Engineer: The target is the FAD assembly factor SdhE from Stappiaceae: MHMPFPFDRNAYHHEHERPRNERLVFLRSEAERLQLVDMWEMILTADYQVSDIEKLDYERREEFLDVIELLVKAFDA

The starting binder is a nanobody of 116 residues: QVQLVESGGGLVQPRGSLRLSCAASGFTIDIAYVSWYRQAPGKEREMVSTILVIIDRRNYSDSVKGRFTISRDNAKNTVYLHMNSLKPEDTAVYYCNAFFNGQRPWGQGTQVTVSS

Where do they meet?

Analyst: On a mostly helical surface of the target, where hydrophobic Met39, Met42, Ile43, Val67, Leu70, Leu71 and Phe75 lie alongside acidic Asp38, Asp47 and Glu63. All three binder CDR loops take part. Numbering runs sequentially along each chain and follows no antibody scheme. Every structure and binding change here is a prediction model's assessment of a variant's interface, with nothing measured.

Engineer: The first candidate carries Ile31Lys, in CDR1. How does it fare?

Analyst: It gives a predicted gain and becomes the baseline. Lysine rests against the target's Phe75 as isoleucine does, which its long carbon chain allows. CDR2 also resettles: Leu52 trades the target's Ile43 for Leu71, Ile54 moves from Leu70 and Leu71 to Ala74, and Ile55 reaches Leu70. The benefit may lie in that rearrangement, since no salt bridge appears.

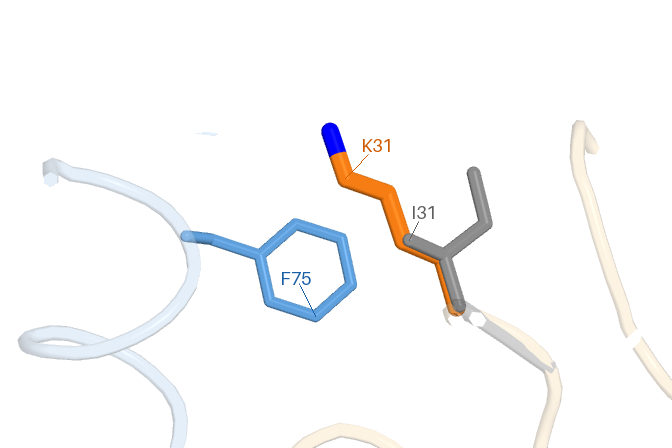
Ile31Lys beside the target's Phe75, with the old binder laid onto the new pose, the old side chain gray, the new one orange and target residues blue. In every panel, a dashed line is a polar contact in that particular model; some don't hold up in repeat predictions, and the text doesn't count them.

Engineer: What about Leu52Glu, in CDR2?

Analyst: The prediction is about level, so the baseline stays. Leucine touches the target's Leu71, whereas glutamate lies against Ile43 and brings its negative charge near Asp47. New contacts from the binder's Ile55 to Leu71 and its framework Met47 to Ala46 may offset that repulsion.

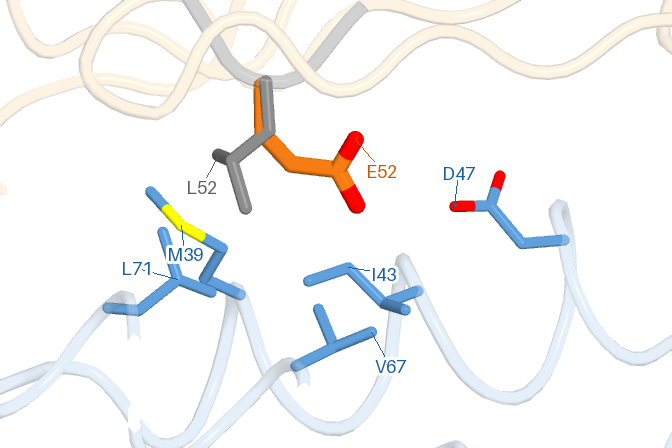
Leu52Glu among the target's Met39, Ile43, Asp47, Val67 and Leu71.

Engineer: And Gly102Asn, in CDR3?

Analyst: It outperforms the baseline in silico and is carried forward. Glycine has no stable target contact in the baseline, while asparagine grazes Gln35 and Asp38, polar neighbors that suit an amide. The binder's Leu52 also picks up Met39 and Ile43, so some of the effect may be indirect.

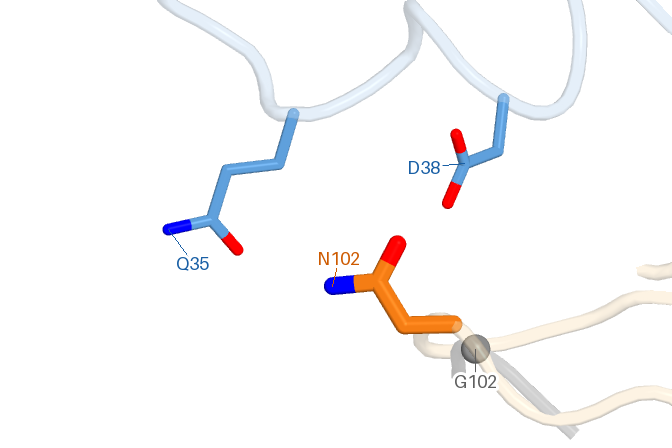
Gly102Asn with the target's Gln35 and Asp38.

Engineer: What does Leu52Phe do?

Analyst: It produces a large predicted loss and is dropped. Phenylalanine meets the same target residues as leucine: Met39, Ile43 and Leu71. However, the binder's Tyr33 loses Met39 and its Ile54 loses Phe75, although Asn59 gains a hydrogen bond to Asp47. Since glutamate is tolerated here, the likely trouble is a bulky ring disturbing its neighbors.

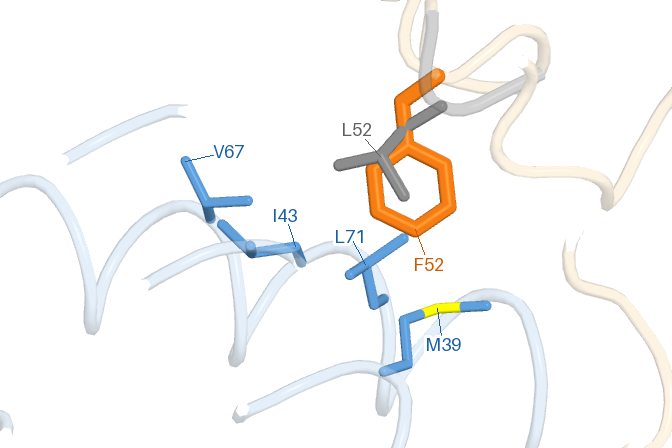
Leu52Phe among the target's Met39, Ile43, Val67 and Leu71.

Engineer: How does Thr50His, also in CDR2, compare?

Analyst: It comes out behind in the prediction, so threonine stays. Both side chains hydrogen-bond to the target's Asp47, and histidine also presses against it. Meanwhile the binder's Asn59 loses its packing with Asp47, and Leu52 loses Ile43, which suggests the ring crowds this spot.

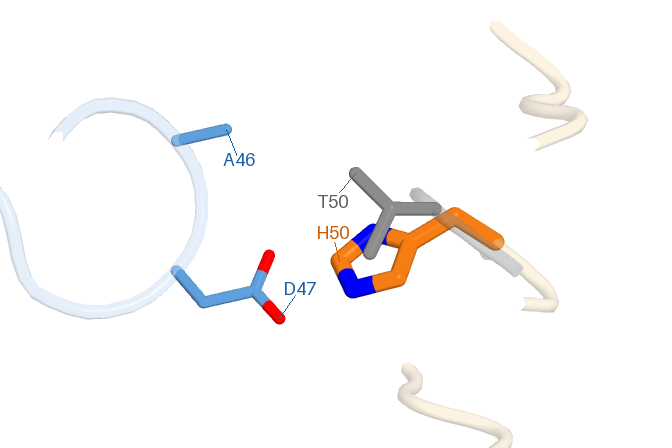
Thr50His near the target's Ala46 and Asp47.

Engineer: Next is Arg104Asn, in CDR3.

Analyst: That brings a predicted gain and joins the baseline. Arginine and asparagine both lie against the target's Met42, so the contacts don't explain it. A shorter, neutral side chain may simply be easier to accommodate beside a methionine.

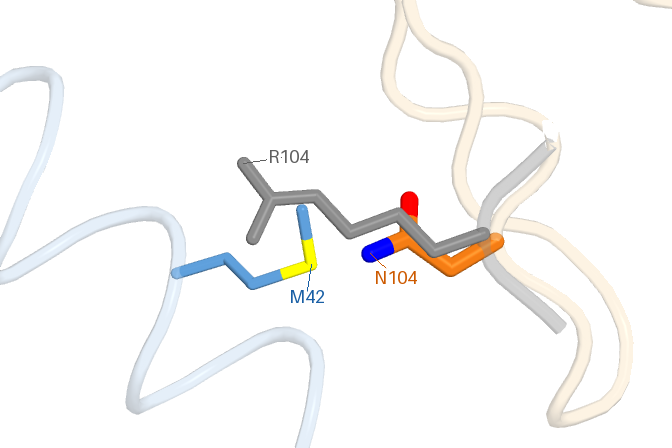
Arg104Asn beside the target's Met42.

Engineer: And its neighbor, Gln103Arg?

Analyst: It makes no real difference in silico and isn't kept. Neither side chain holds a lasting contact with the target, so the added charge has no evident partner. The binder's Met47 slips off the target's Ala46 at little apparent cost.

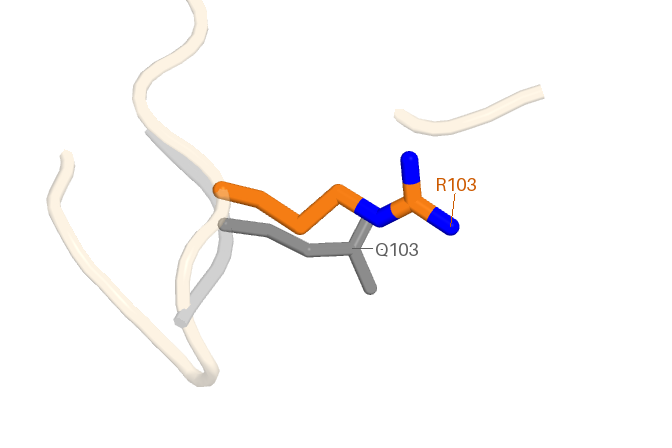
Gln103Arg, with no target residue close enough to be drawn.

Engineer: What happens with Leu52Phe now that the baseline includes Asn104?

Analyst: It underperforms badly in silico again, and leucine stays. Leucine here touches the target's Ile43 and Leu71, and phenylalanine adds Met39. Yet Tyr33 once more loses Met39, and Ile54 loses Phe75. The ring seems to make its contacts at the expense of other binder residues.

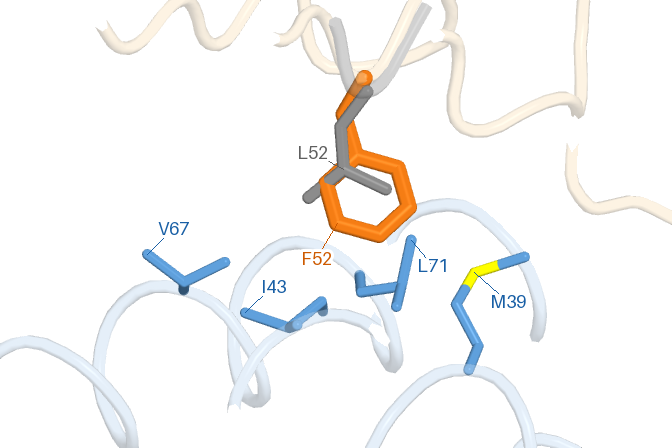
Leu52Phe with the target's Met39, Ile43, Val67 and Leu71.

Engineer: What about Thr50Phe?

Analyst: It falls far behind in the prediction and is set aside. Phenylalanine still touches the target's Asp47 but cannot replace threonine's hydrogen bond. The binder's Tyr33 also loses its bond to Asp47 and its contact with Met39, and Asn59 stops packing against Asp47. Both rings tried here probably crowd the site, with the nonpolar one the poorer neighbor for a carboxylate.

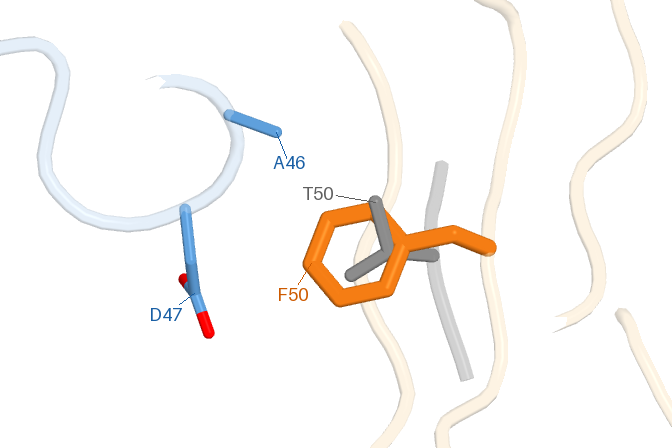
Thr50Phe near the target's Ala46 and Asp47.

Engineer: How does Phe99Trp, in CDR3, fare?

Analyst: It draws even in the prediction, leaving the baseline as it is. Tryptophan covers the target's Asp38, Met39 and Met42 just as phenylalanine does. There appears to be room for the larger ring, but it finds no new partner.

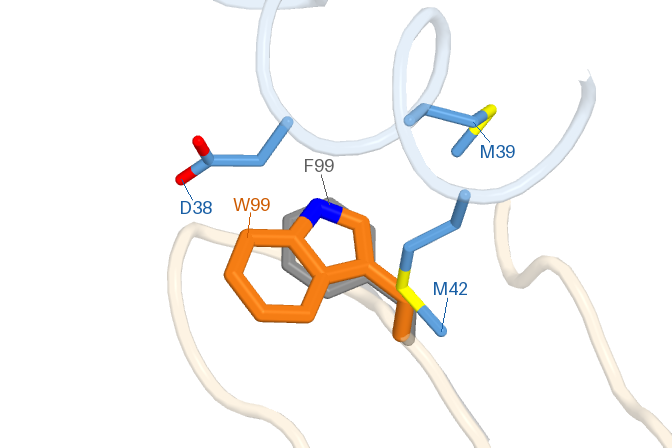
Phe99Trp against the target's Asp38, Met39 and Met42.

Engineer: And Asn101Gly, in the same loop?

Analyst: This candidate comes out ahead in the prediction and becomes the baseline. Asparagine has no consistent target contact by this stage, whereas glycine brushes Gln35, Leu36, Asp38, Met39 and Phe75. Removing the side chain plausibly lets the loop settle closer. Elsewhere, Lys31 gains the target's Ala74, Tyr33 shifts its packing from Met39 to Asp47, and Ile54 moves from Ala74 to Leu70. Thr50 gives up its hydrogen bond to Asp47, so that bond looks dispensable.

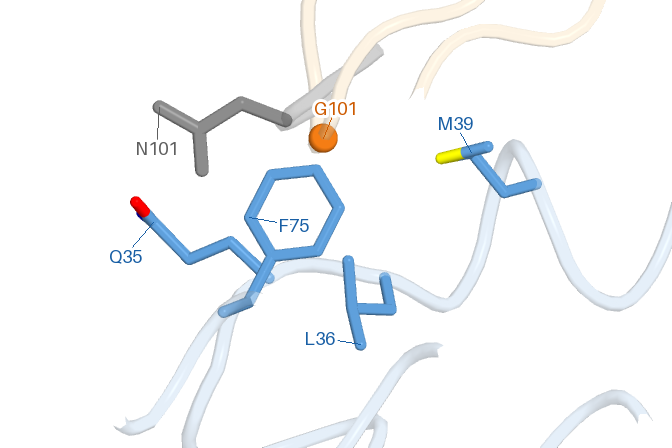
Asn101Gly near the target's Gln35, Leu36, Met39 and Phe75, with the old binder laid onto the new pose.

Engineer: What does Tyr33Asp do in CDR1?

Analyst: It causes a large predicted loss and is dropped. Tyrosine lies across the target's Met42, Ile43 and Asp47 and hydrogen-bonds to Asp47. With aspartate, the model cannot place the binder reliably, so there are no new contacts to interpret. Losing the ring and putting a negative charge near Asp47 could both contribute.

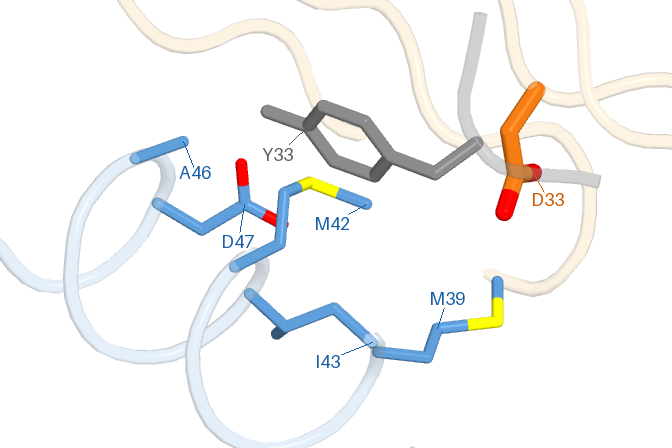
Tyr33Asp with the target's Met39, Met42, Ile43, Ala46 and Asp47.

Engineer: How about Phe100Tyr, in CDR3?

Analyst: The predicted result is essentially unchanged, and phenylalanine stays. Either ring sits against the target's Phe75. The aromatic contact is preserved, and the added hydroxyl shows no partner.

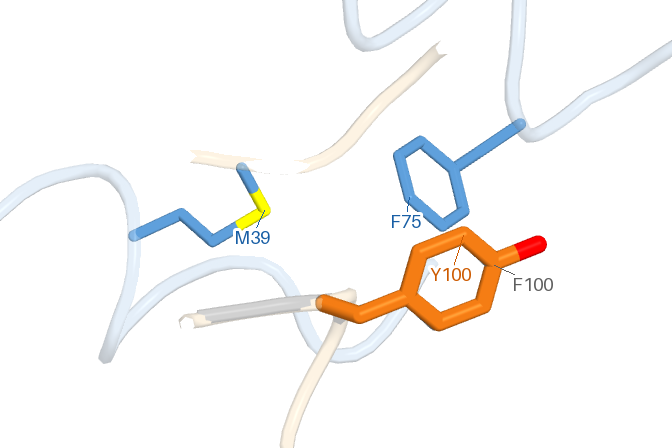
Phe100Tyr near the target's Met39 and Phe75.

Engineer: And Phe99Ile?

Analyst: It matches the baseline in silico and isn't adopted. Phenylalanine now touches the target's Asp38 and Met42, and isoleucine keeps both while adding Met39. An aromatic ring seems unnecessary here if the side chain supplies hydrophobic surface.

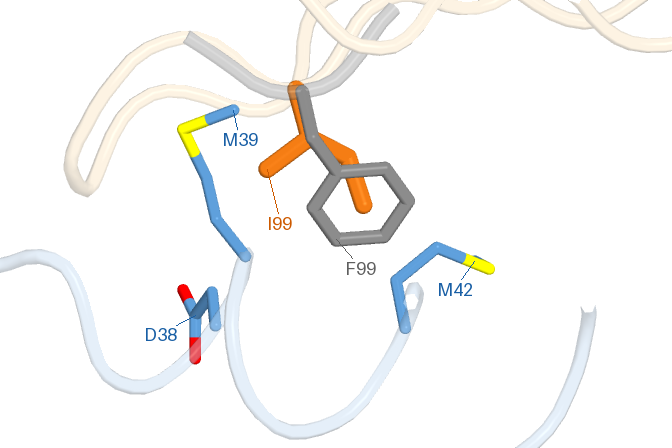
Phe99Ile against the target's Asp38, Met39 and Met42.

Engineer: What about Ala32Tyr, in CDR1?

Analyst: It underperforms by a wide margin in silico, so alanine stays. Both residues only skim the target's Met39, and the binder's Met47 loses Ala46, which hardly explains so large a drop. Tyrosine may strain the loop between Lys31 and Tyr33, but that is conjecture.

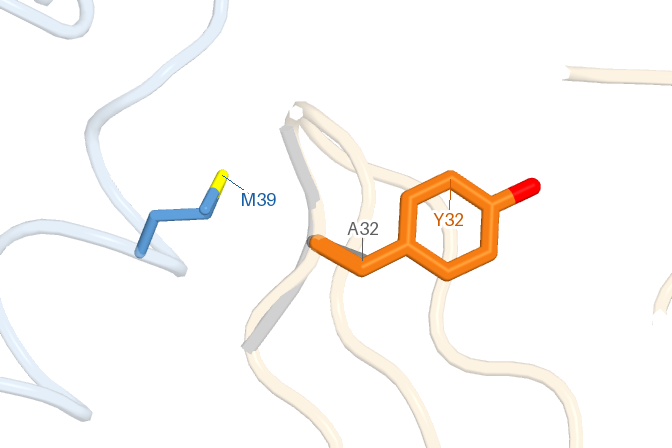
Ala32Tyr near the target's Met39.

Engineer: How does Tyr33Asn compare?

Analyst: The predicted loss is large, and tyrosine stays. Asparagine keeps the target's Met42 but loses Ile43 and Asp47, including the hydrogen bond. Lys31 loses Ala74, Leu52 swaps Ile43 for Leu71, and Ile54 slides from Leu70 to Ala74 and Phe75. Because a neutral replacement also does poorly, charge alone is unlikely to explain the aspartate result. Tyrosine's ring and reach probably matter.

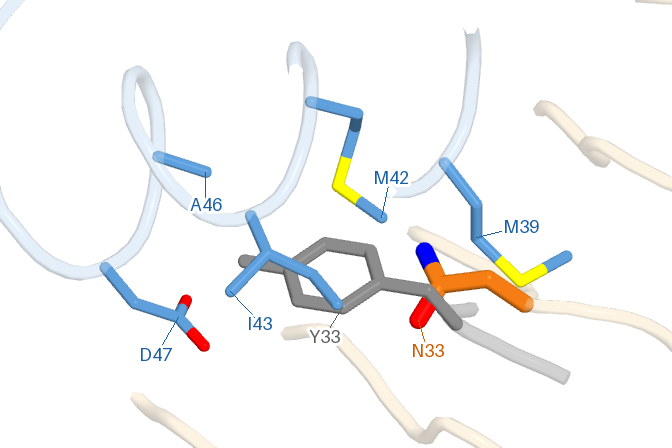
Tyr33Asn with the target's Met39, Met42, Ile43, Ala46 and Asp47.

Engineer: Back in CDR3, what about Gly101Asp?

Analyst: It comes out behind in the prediction, so glycine remains. Aspartate keeps none of glycine's light contacts with the target's Gln35, Leu36, Asp38, Met39 and Phe75. Lys31 loses Ala74, Ile54 loses Leu70, Tyr33 shifts back toward Met39, and Thr50 regains its bond to Asp47. This resembles the arrangement with asparagine, suggesting that either side chain holds the loop away.

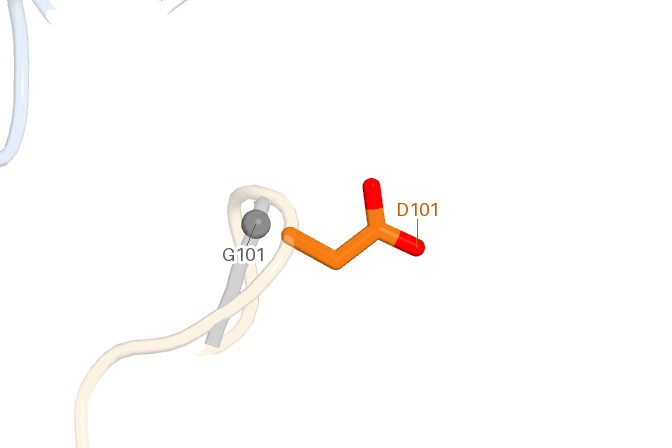
Gly101Asp, with the old binder laid onto the new pose and no target residue close enough to be drawn.

Engineer: What happens with Asn59Phe, in CDR2?

Analyst: It trails far behind in the prediction and isn't kept. Asparagine hydrogen-bonds to the target's Asp47, while phenylalanine lies against Met42, Ile43 and Ala46, and the pose shifts. Tyr33 loses Ile43 and all contact with Asp47. It gains Met39, and Leu52 gains Met39 and Leu71, but the added hydrophobic contact apparently cannot make up for the disrupted bonding around Asp47.

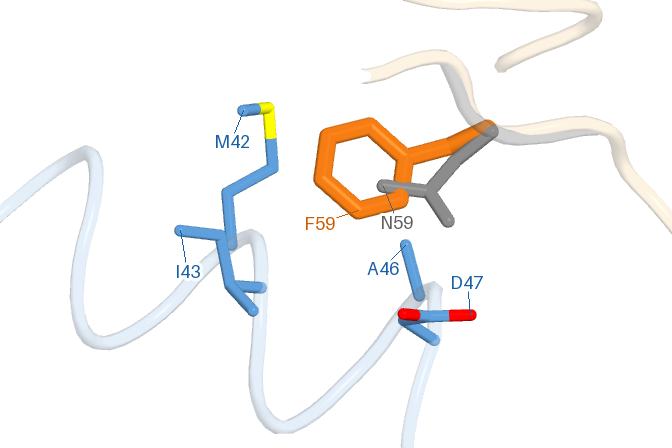
Asn59Phe near the target's Met42, Ile43, Ala46 and Asp47, with the old binder laid onto the new pose.

Engineer: And Phe99Tyr?

Analyst: It ties with the baseline in silico, so phenylalanine stays. Both rings contact the target's Asp38 and Met42. The binder's Arg57 loses its salt bridge to Glu63 with no clear penalty, which hints that this pairing is not critical.

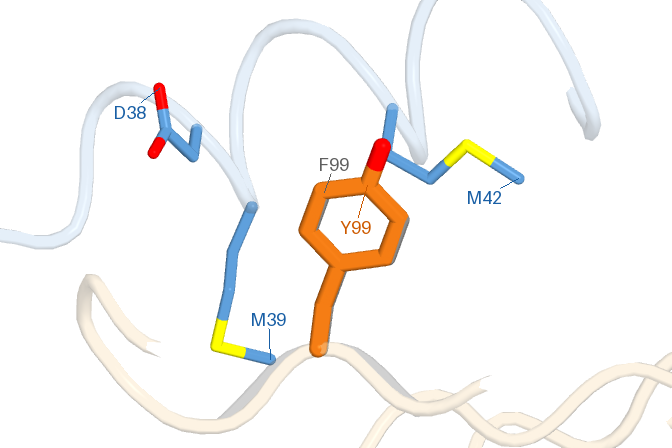
Phe99Tyr against the target's Asp38, Met39 and Met42.

Engineer: Which design is best overall?

Analyst: The one combining Ile31Lys, Asn101Gly, Gly102Asn and Arg104Asn: QVQLVESGGGLVQPRGSLRLSCAASGFTIDKAYVSWYRQAPGKEREMVSTILVIIDRRNYSDSVKGRFTISRDNAKNTVYLHMNSLKPEDTAVYYCNAFFGNQNPWGQGTQVTVSS

It shows a large predicted gain over the start, and its interface is modelled with confidence.

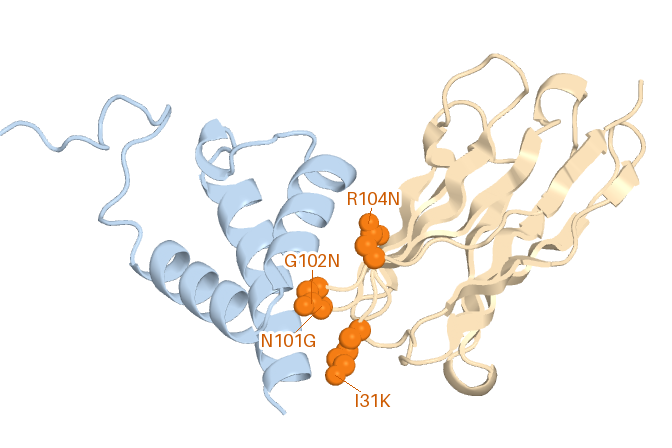
The whole final complex, with the target pale blue, the binder pale orange and the side chains that differ from the start as orange spheres.

Engineer: So what does this target want from a binder?

Analyst: The predictions favor polar partners around the target's Asp47, with hydrophobic packing alongside. On the binder, Tyr33 provides both, bonding to Asp47 while covering Met42 and Ile43. Asn59 also bonds to Asp47, and Arg57 forms salt bridges with Asp47 and Glu63 and a hydrogen bond to Tyr48. Leu52 meets Ile43, Ile54 meets Leu70 and Leu71, and Lys31 lies against Ala74 and Phe75.

In CDR3, they favor glycine at 101 and asparagine at 102 and 104, with the backbone of Asn102 hydrogen-bonding to the target's Gln35. Position 99 accepts aromatic side chains or isoleucine against Asp38 and Met42, and position 100 takes phenylalanine or tyrosine against Phe75. They disfavor short polar replacements for Tyr33, asparagine or aspartate at 101, and bulky rings at 32, 50, 52 and 59, even where a ring makes extra contacts of its own.